Nanobody variants against a bacterial NTP pyrophosphohydrolase MazG-like domain-containing protein

Target sequence: MDFQTIVTKAVGIRNKYSELEKKKYGKEWTKEQVMEGFVGDVGDLMKLVMSKSGIRNIDNVDEKLAHELSDCFWCVIVLAQKYGVNLEEAFMKSMEELEKRIAVETTA

Starting nanobody (the binder), numbered sequentially: QVQLVESGGRLVQTGGSLRLSCAASGDIFRRNSMGWFRQAPGKEREFVAAITWLFESTYYADSVAGRFTISRDNAKNTVALQMNSLKPEDTAIYYCAAIEQRGGRPPIEYWGQGTQVTVSS

In silico complex, binder last:
């Protein structure tokens, strides 16, 4: 499965939610509201991380952790799309730059 | 448990004003959008207004836009609905709601018990 297939699926789900939001609230989520949802998801992820560390008790933590990581990933993809960012290209460029930086640091 | 307690519903005359208030538990209030829905006799519950938790953006149904104002007081964990220029068609039970909006899933809604607003001609 290539990354473009993942982006297409994530955007498709966002479009279905936009239809539900229009019906229920009269308007679809703005990109700012998508960001608000993402901040909420990060908070939920933090609670799951605390549970893995023994700080909290949460039932079915491994399944919920996998789900919450997936939700965070979806949010980043959707935000990139809404801001016109080619996420795969930006990610690969960033990783190449980091590899070069790390190589310089380790040859000291 | 989520607890949402509405107050302020009463009988008012057409053209009058009314302010509804809703108190919510802090955990639910701080990380959720807050809003108001209403249900008139024989009709489905409909959206009235919401205010988001982080940006505090406000949203209104077309039928109330310009007449109603939603606000939130984060120190008191309350949300209010100022209703001006009331019409008989605004008569309904008004429900406070906490709206849990997260990415990757449908919103989850938590409801209060409702407060009756009656607008007489």
């Amino acid at each position: 499965m290539d990354f473009q297939t993942i982006v297409t699926k994530a955007v498709g789900i966002r479009n279905k939610y936009s239809e539900l939001e229009k019906k229920k609230y009269g308007k679809e989520w703005t990109k700012e509201q998508v960001m608000e949802g993402f901040v909420g998801d990060v908070g939920d992820l933090m609670k799951l991380v605390m549970s893995k560390s023994g700080i909290r008790n949460i039932d079915n933590v491994d399944e919920k952790l996998a789900h919450e990581l997936s939700d965070c990933f979806w949010c980043v993809i959707v935000l990139a799309q809404k801001y016109g960012v080619n996420l795969e290209e930006a990610f690969m460029k960033s990783m190449e730059e980091l590899e070069k930086r790390i190589a310089v640091e380790t040859t000291a | 448990q989520v607890q949402l307690v509405e107050s302020g519903g009463r009988l008012v005359q057409t053209g009058g004003s009314l302010r509804l208030s809703c108190a919510a538990s802090g955990d639910i209030f701080r990380r959720n959008s807050m809003g108001w829905f209403r249900q008139a006799p024989g009709k489905e519950r409909e959206f009235v207004a919401a205010i988001t938790w982080l940006f505090e953006s406000t949203y209104y149904a077309d039928s109330v836009a310009g007449r109603f104002t939603i606000s939130r007081d984060n120190a008191k964990n309350t949300v209010a609905l100022q209703m001006n220029s009331l019409k008989p068609e605004d008569t309904a039970i008004y429900y406070c709601a906490a709206i849990e909006q997260r990415g990757g899933r449908p919103p989850i809604e938590y409801w209060g018990q409702g407060t009756q607003v009656t607008v007489s001609s």

Every structure, gain and loss described here is computed, not measured.

1. Predicted affinity after R102I+R105K: reduced. In the starting design, our first incumbent, both CDR3 arginines form salt bridges with target D44, and R105 also pairs with target D71. Isoleucine removes one charge and lysine offers fewer hydrogen bonds, which may weaken the hold on this acidic patch. The variant cannot be placed reliably.

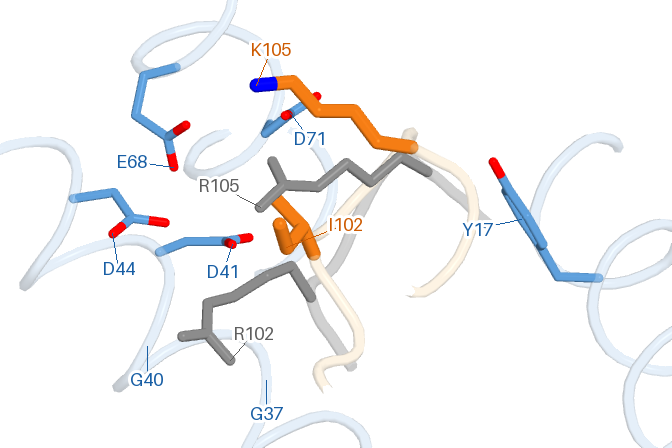
R102I and R105K near target D41, D44 and D71, with old side chains gray, new ones orange and target residues blue. Only one of the repeated predictions is pictured each time, with dashes for its possible hydrogen bonds; the text follows the consensus of the predictions, so the two can differ.

2. Next to the incumbent, the Q101D+E109D variant is predicted to bind far worse. In CDR3, Q101 lies against target W29, while E109 bonds to target K24 and Y25. No clear pose emerges, but the shorter aspartates may fall short of these partners.

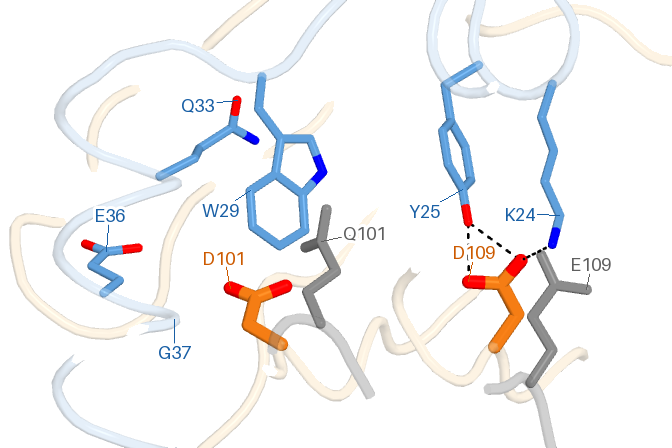
Q101D and E109D with target K24, Y25 and W29.

3. The L54I+P107A variant is modelled to associate more readily than the incumbent. In CDR2, I54 keeps leucine's contacts with target E36 and V39, and its neighbor W53 gains target G40. In CDR3, A107 only grazes target Y25, where proline rested. These small shifts do not clearly explain the gain. Both substitutions carry forward.

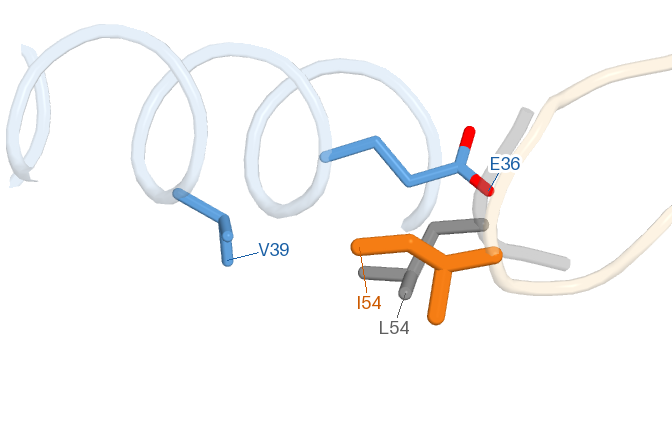
L54I beside target E36 and V39.

4. W53N+Y59T+R102T+A107M is expected to lower affinity sharply. It removes two CDR2 aromatics, W53 against target E36, V39 and G40 and Y59 against target K27 and Q33, along with R102's salt bridge. Small polar replacements probably cover too little surface, and the pose is unresolved.

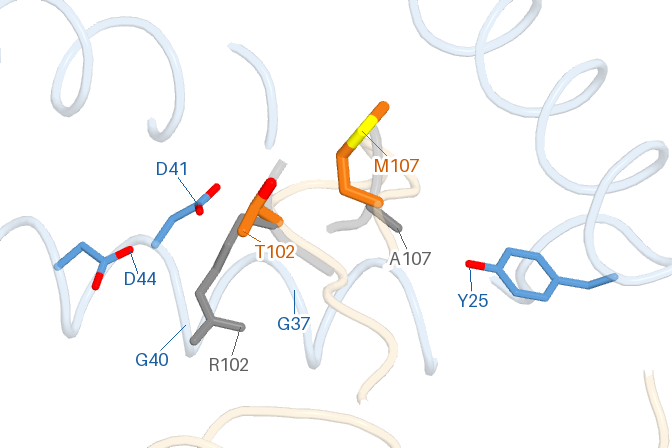
R102T and A107M with target Y25, D41 and D44.

5. One would expect E56M+Q101L+G103D+G104S to bind much more weakly than the incumbent. E56 is peripheral, but Q101 contacts target W29 and Q33, and the glycine backbones bond to target D41 and Y17. No dependable pose results. Added side chains may restrict the loop, and D103 may repel target D41.

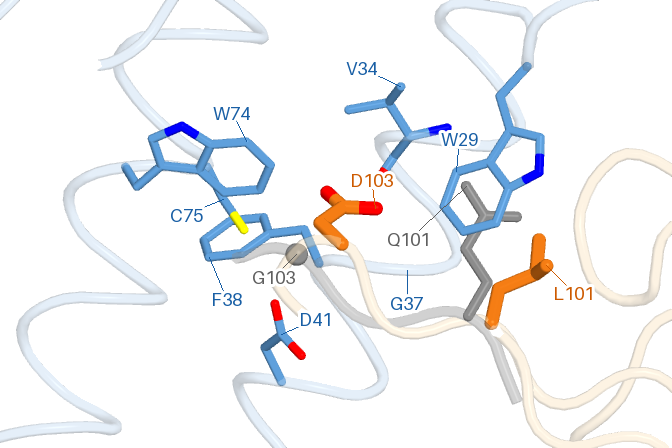
G103D and Q101L near target W29, G37 and D41.

6. Predicted affinity after W53R+R105V: greatly reduced. A flexible cation replaces the ring covering target V39 and G40, and valine cannot reproduce R105's salt bridge to target D44. With the pose uncertain, neither substitution can be singled out.

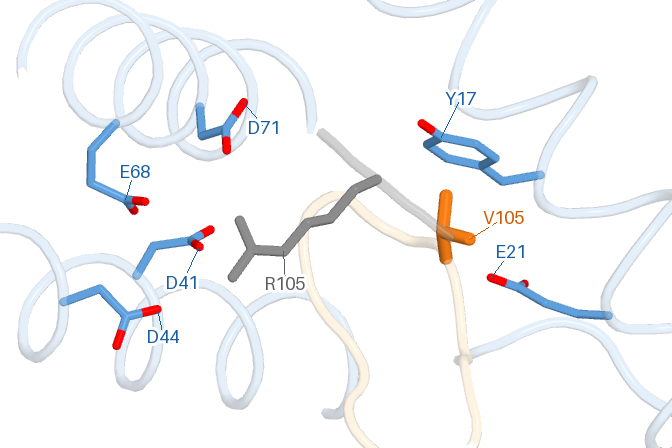
R105V, laid onto the earlier pose, near target Y17, D44 and D71.

7. Against the incumbent, Q101L+P106F binds far worse in the model. Leucine cannot make Q101's hydrogen bond to the target Q33 backbone, and phenylalanine replaces a rigid proline resting on target Y17. The loop may not accommodate them in this setting, and no convincing complex forms.

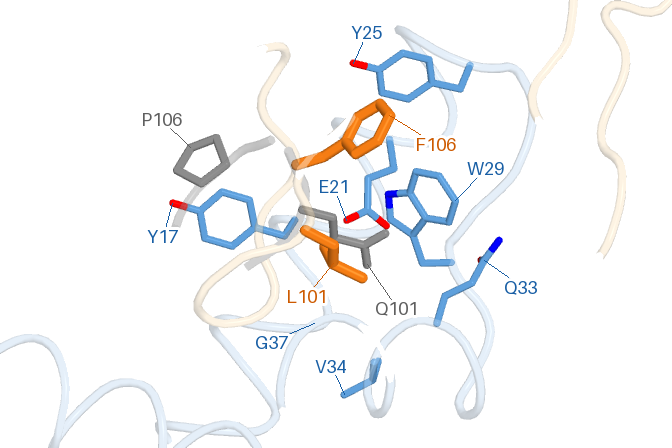
Q101L and P106F among target Y17, Y25, W29 and Q33.

8. The R31K+I54L variant is predicted to associate less readily than the incumbent. In CDR1, K31 loses arginine's salt bridge to target D44 yet stays near the like charge of target K47. L54 makes the same contacts as isoleucine, so the lost bridge is the likelier cause, though it is not tested alone.

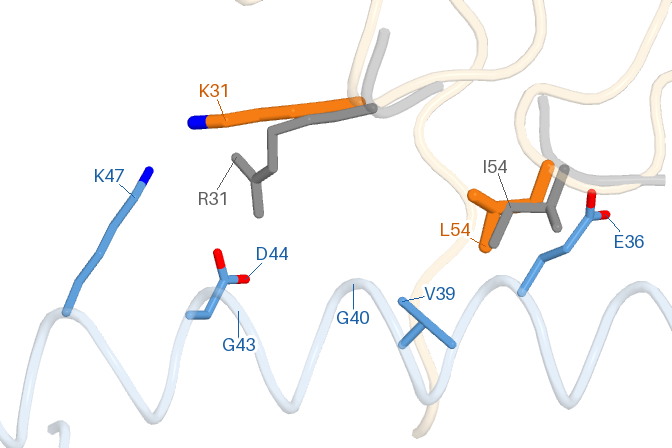
R31K and I54L with target E36, V39, D44 and K47.

9. Y59F+I99F+R102K+R105K is expected to cut affinity steeply. F59 lacks the hydroxyl for bonding to target Q33, F99 adds bulk where isoleucine meets target Y25, and lysines replace two partners of target D44. The pose is unreliable, and retaining charge is evidently not enough in this combination.

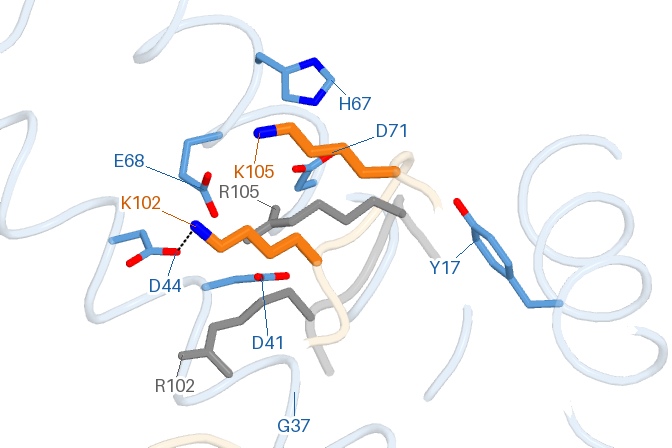
R102K and R105K near target D41, D44 and D71.

10. One would expect E100R+Q101L+R105V+P106F to bind more tightly than the incumbent. The pose shifts. Where E100 sat near the like charge of target D44, R100 forms a salt bridge and also bonds to the target G40 backbone. L101 lies against target W29 and Q33, and F106 against target Y25 and W29, with a backbone bond to Y25. Binder S57 and T58 gain hydrogen bonds to target Q33 and K27, while R31 and V105 give up bridges to target D44. Three of these substitutions appeared in losing variants, so their value seems to depend on context, perhaps on R100. All four carry forward.

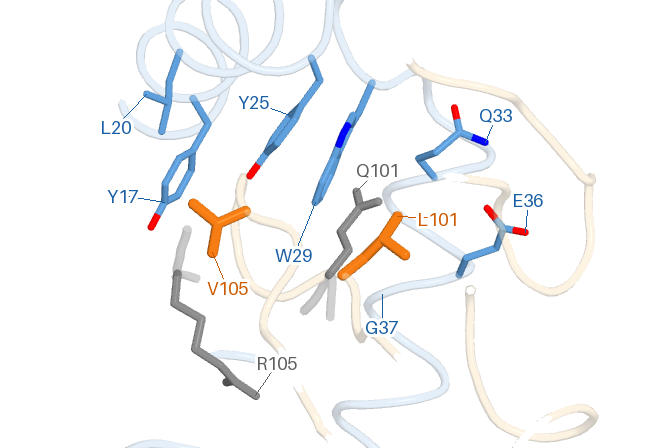
Q101L and R105V with target L20, Y25, W29 and Q33.

11. Predicted affinity after V105R+F106P: greatly reduced. Both restored residues settle on target Y17, position 106 leaves target Y25 and W29, and binder T52 and S57 lose hydrogen bonds. R100 gains a bridge to target D41, yet E100R and Q101L cannot sustain the previous gain without this pair.

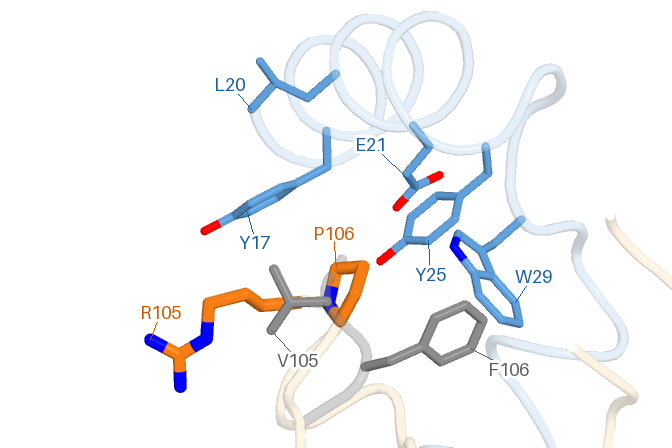
V105R and F106P near target Y17, E21, Y25 and W29.

12. Next to the incumbent, T52Q+F55R+Y59W+V105H is predicted to bind far worse. V105 makes little contact, but T52 bonds to target E36, F55 lies along target E32 and E36, and Y59 spans target Y25, K27, W29 and Q33. No firm pose is found. Larger residues at 52 and 59 may crowd CDR2.

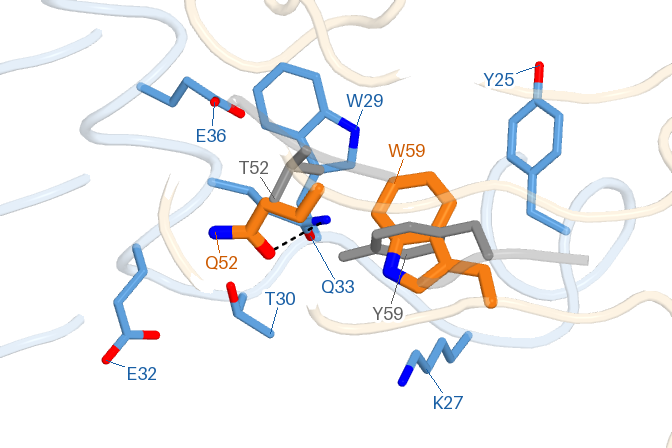
T52Q and Y59W with target K27, W29, Q33 and E36.

13. The F55V+Y59A+R100Q+L101F variant is modelled to associate much less readily than the incumbent. In a shifted pose, V55 and Q100 hold no lasting contact, and A59 merely brushes target K27. F101 reaches target V34, G37 and C75, apparently too little to offset two lost CDR2 rings and a salt bridge.

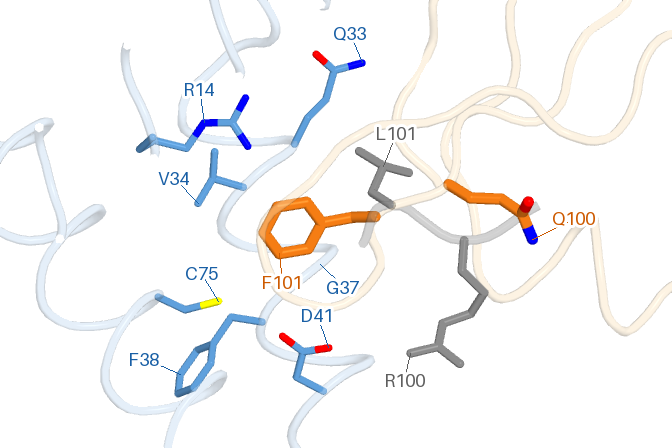
R100Q and L101F near target V34, G37, D41 and C75.

14. I54L+G104A+V105R+F106M is expected to lower affinity substantially. A104 and R105 reach target W74, L54 touches target V39, and M106 still covers target Y25 and W29. However, the pose moves, and binder S57 and T58 lose their hydrogen bonds. The new CDR3 contacts may come at CDR2's expense.

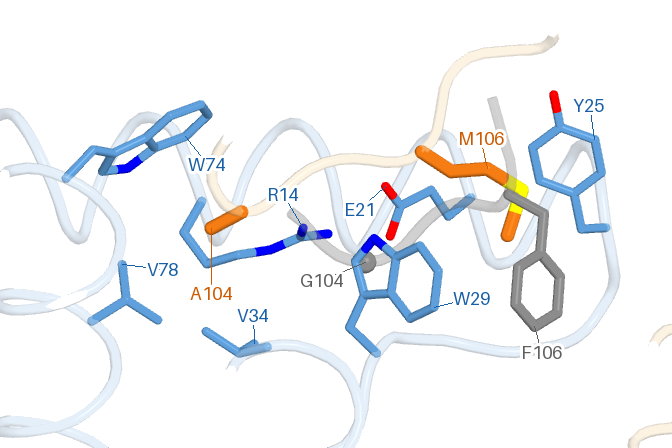
G104A and F106M with target R14, Y25, W29 and W74, the old binder laid onto the new pose.

15. One would expect W53H+F106V to bind much more weakly than the incumbent. Both substitutions shrink aromatic side chains, one on target V39 and the other on target Y25 and W29. Lost nonpolar coverage is a plausible cause, though the variant has no trustworthy pose.

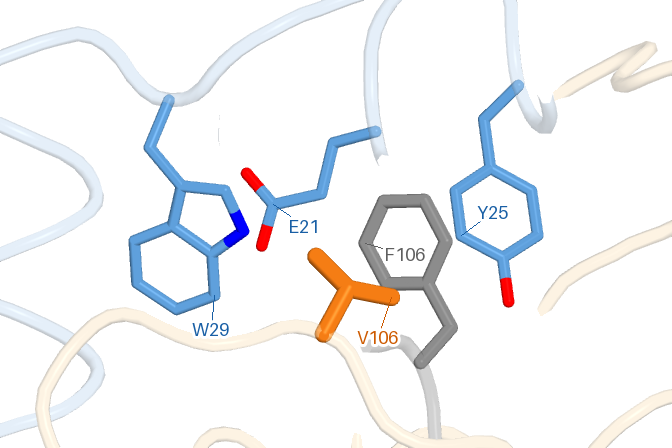
F106V beside target E21, Y25 and W29.

16. Predicted affinity after T58I+L101V+G103Y+F106L: greatly reduced. I58 and L106 preserve the earlier contacts, V101 loses target Q33, and Y103 trades glycine's backbone bond to target R14 for contacts with target Y17, D71 and W74. Binder R102 even gains salt bridges to target E68 and D71. The contacts do not readily explain so large a drop.

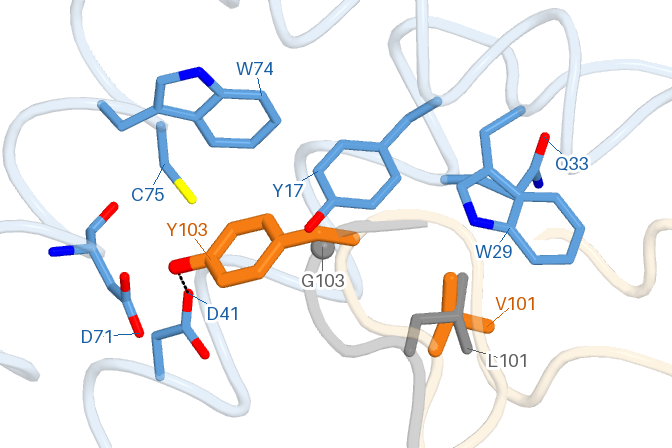
L101V and G103Y with target Y17, W29, D71 and W74.

17. Against the incumbent, T52I+F55Y+Y59D+V105Y binds far worse in the model. I52 lacks the hydroxyl for target E36, D59 replaces a broadly engaged ring with a small charge, and the two tyrosines add bulk. The placement is uncertain, so the damage to CDR2 is only inferred.

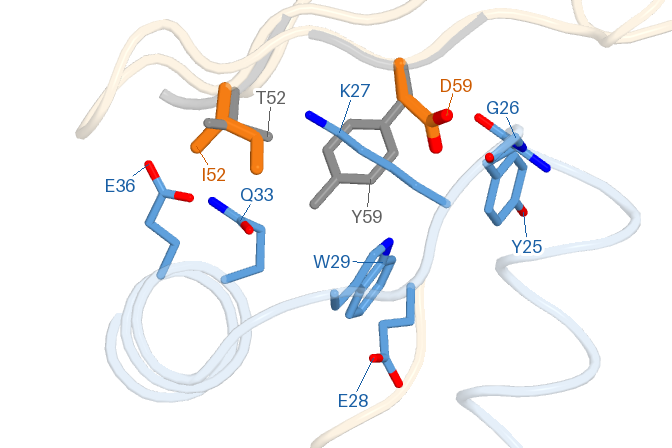
T52I and Y59D, laid onto the earlier pose, near target K27, W29, Q33 and E36.

18. The R100A+G104A variant is predicted to associate much less readily than the incumbent. A100 cannot bridge to target D44 or bond to the target G40 backbone, and A104 may stiffen a loop that skims target R14, Y17 and W29. No credible pose remains.

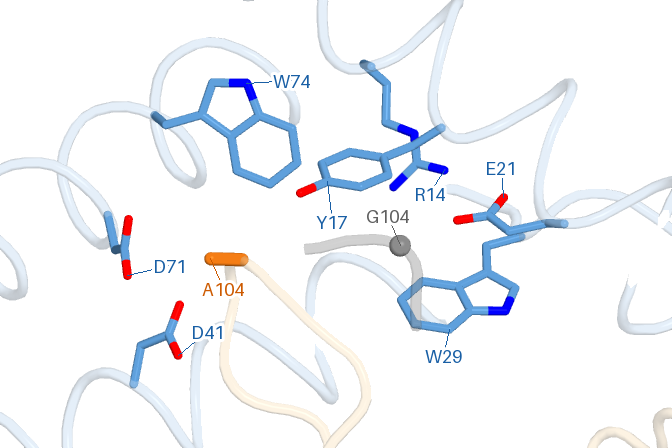
G104A, laid onto the earlier pose, near target R14, Y17 and W29.

The best design overall is variant 10, carrying L54I+E100R+Q101L+R105V+P106F+P107A. It is predicted to bind far better than the starting nanobody, with moderate confidence in the modelled interface.

Final sequence: QVQLVESGGRLVQTGGSLRLSCAASGDIFRRNSMGWFRQAPGKEREFVAAITWIFESTYYADSVAGRFTISRDNAKNTVALQMNSLKPEDTAIYYCAAIRLRGGVFAIEYWGQGTQVTVSS

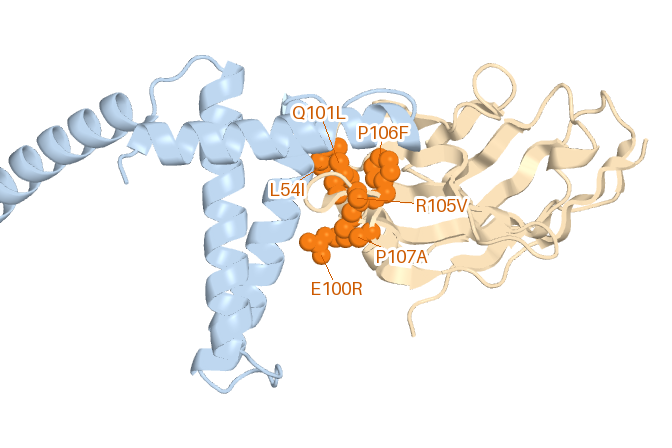
The final complex, with the target pale blue, the binder pale orange and side chains that differ from the start as orange spheres.

The predictions favor a binder that satisfies three parts of this target, although substitutions were always combined and individual roles are inferred. The aromatic patch at target Y25 and W29 suits large nonpolar or aromatic side chains: binder F47, Y59, L101 and F106. The helix bearing target E32, Q33, E36 and V39 suits CDR2 hydroxyls at T52, S57 and Y59, alongside hydrophobic W53, I54 and F55. Acidic target D44 suits arginines at binder positions 100 and 102. Backbone bonds from binder T58, Y60, G103 and F106 complete the fit.

The predictions also favor keeping glycine at binder 103 and 104, and retaining V105 and F106 together with R100 and L101. They argue against shrinking the interface aromatics, removing the charge at 100, adding acidic residues to CDR3, or gaining CDR3 contacts that displace CDR2.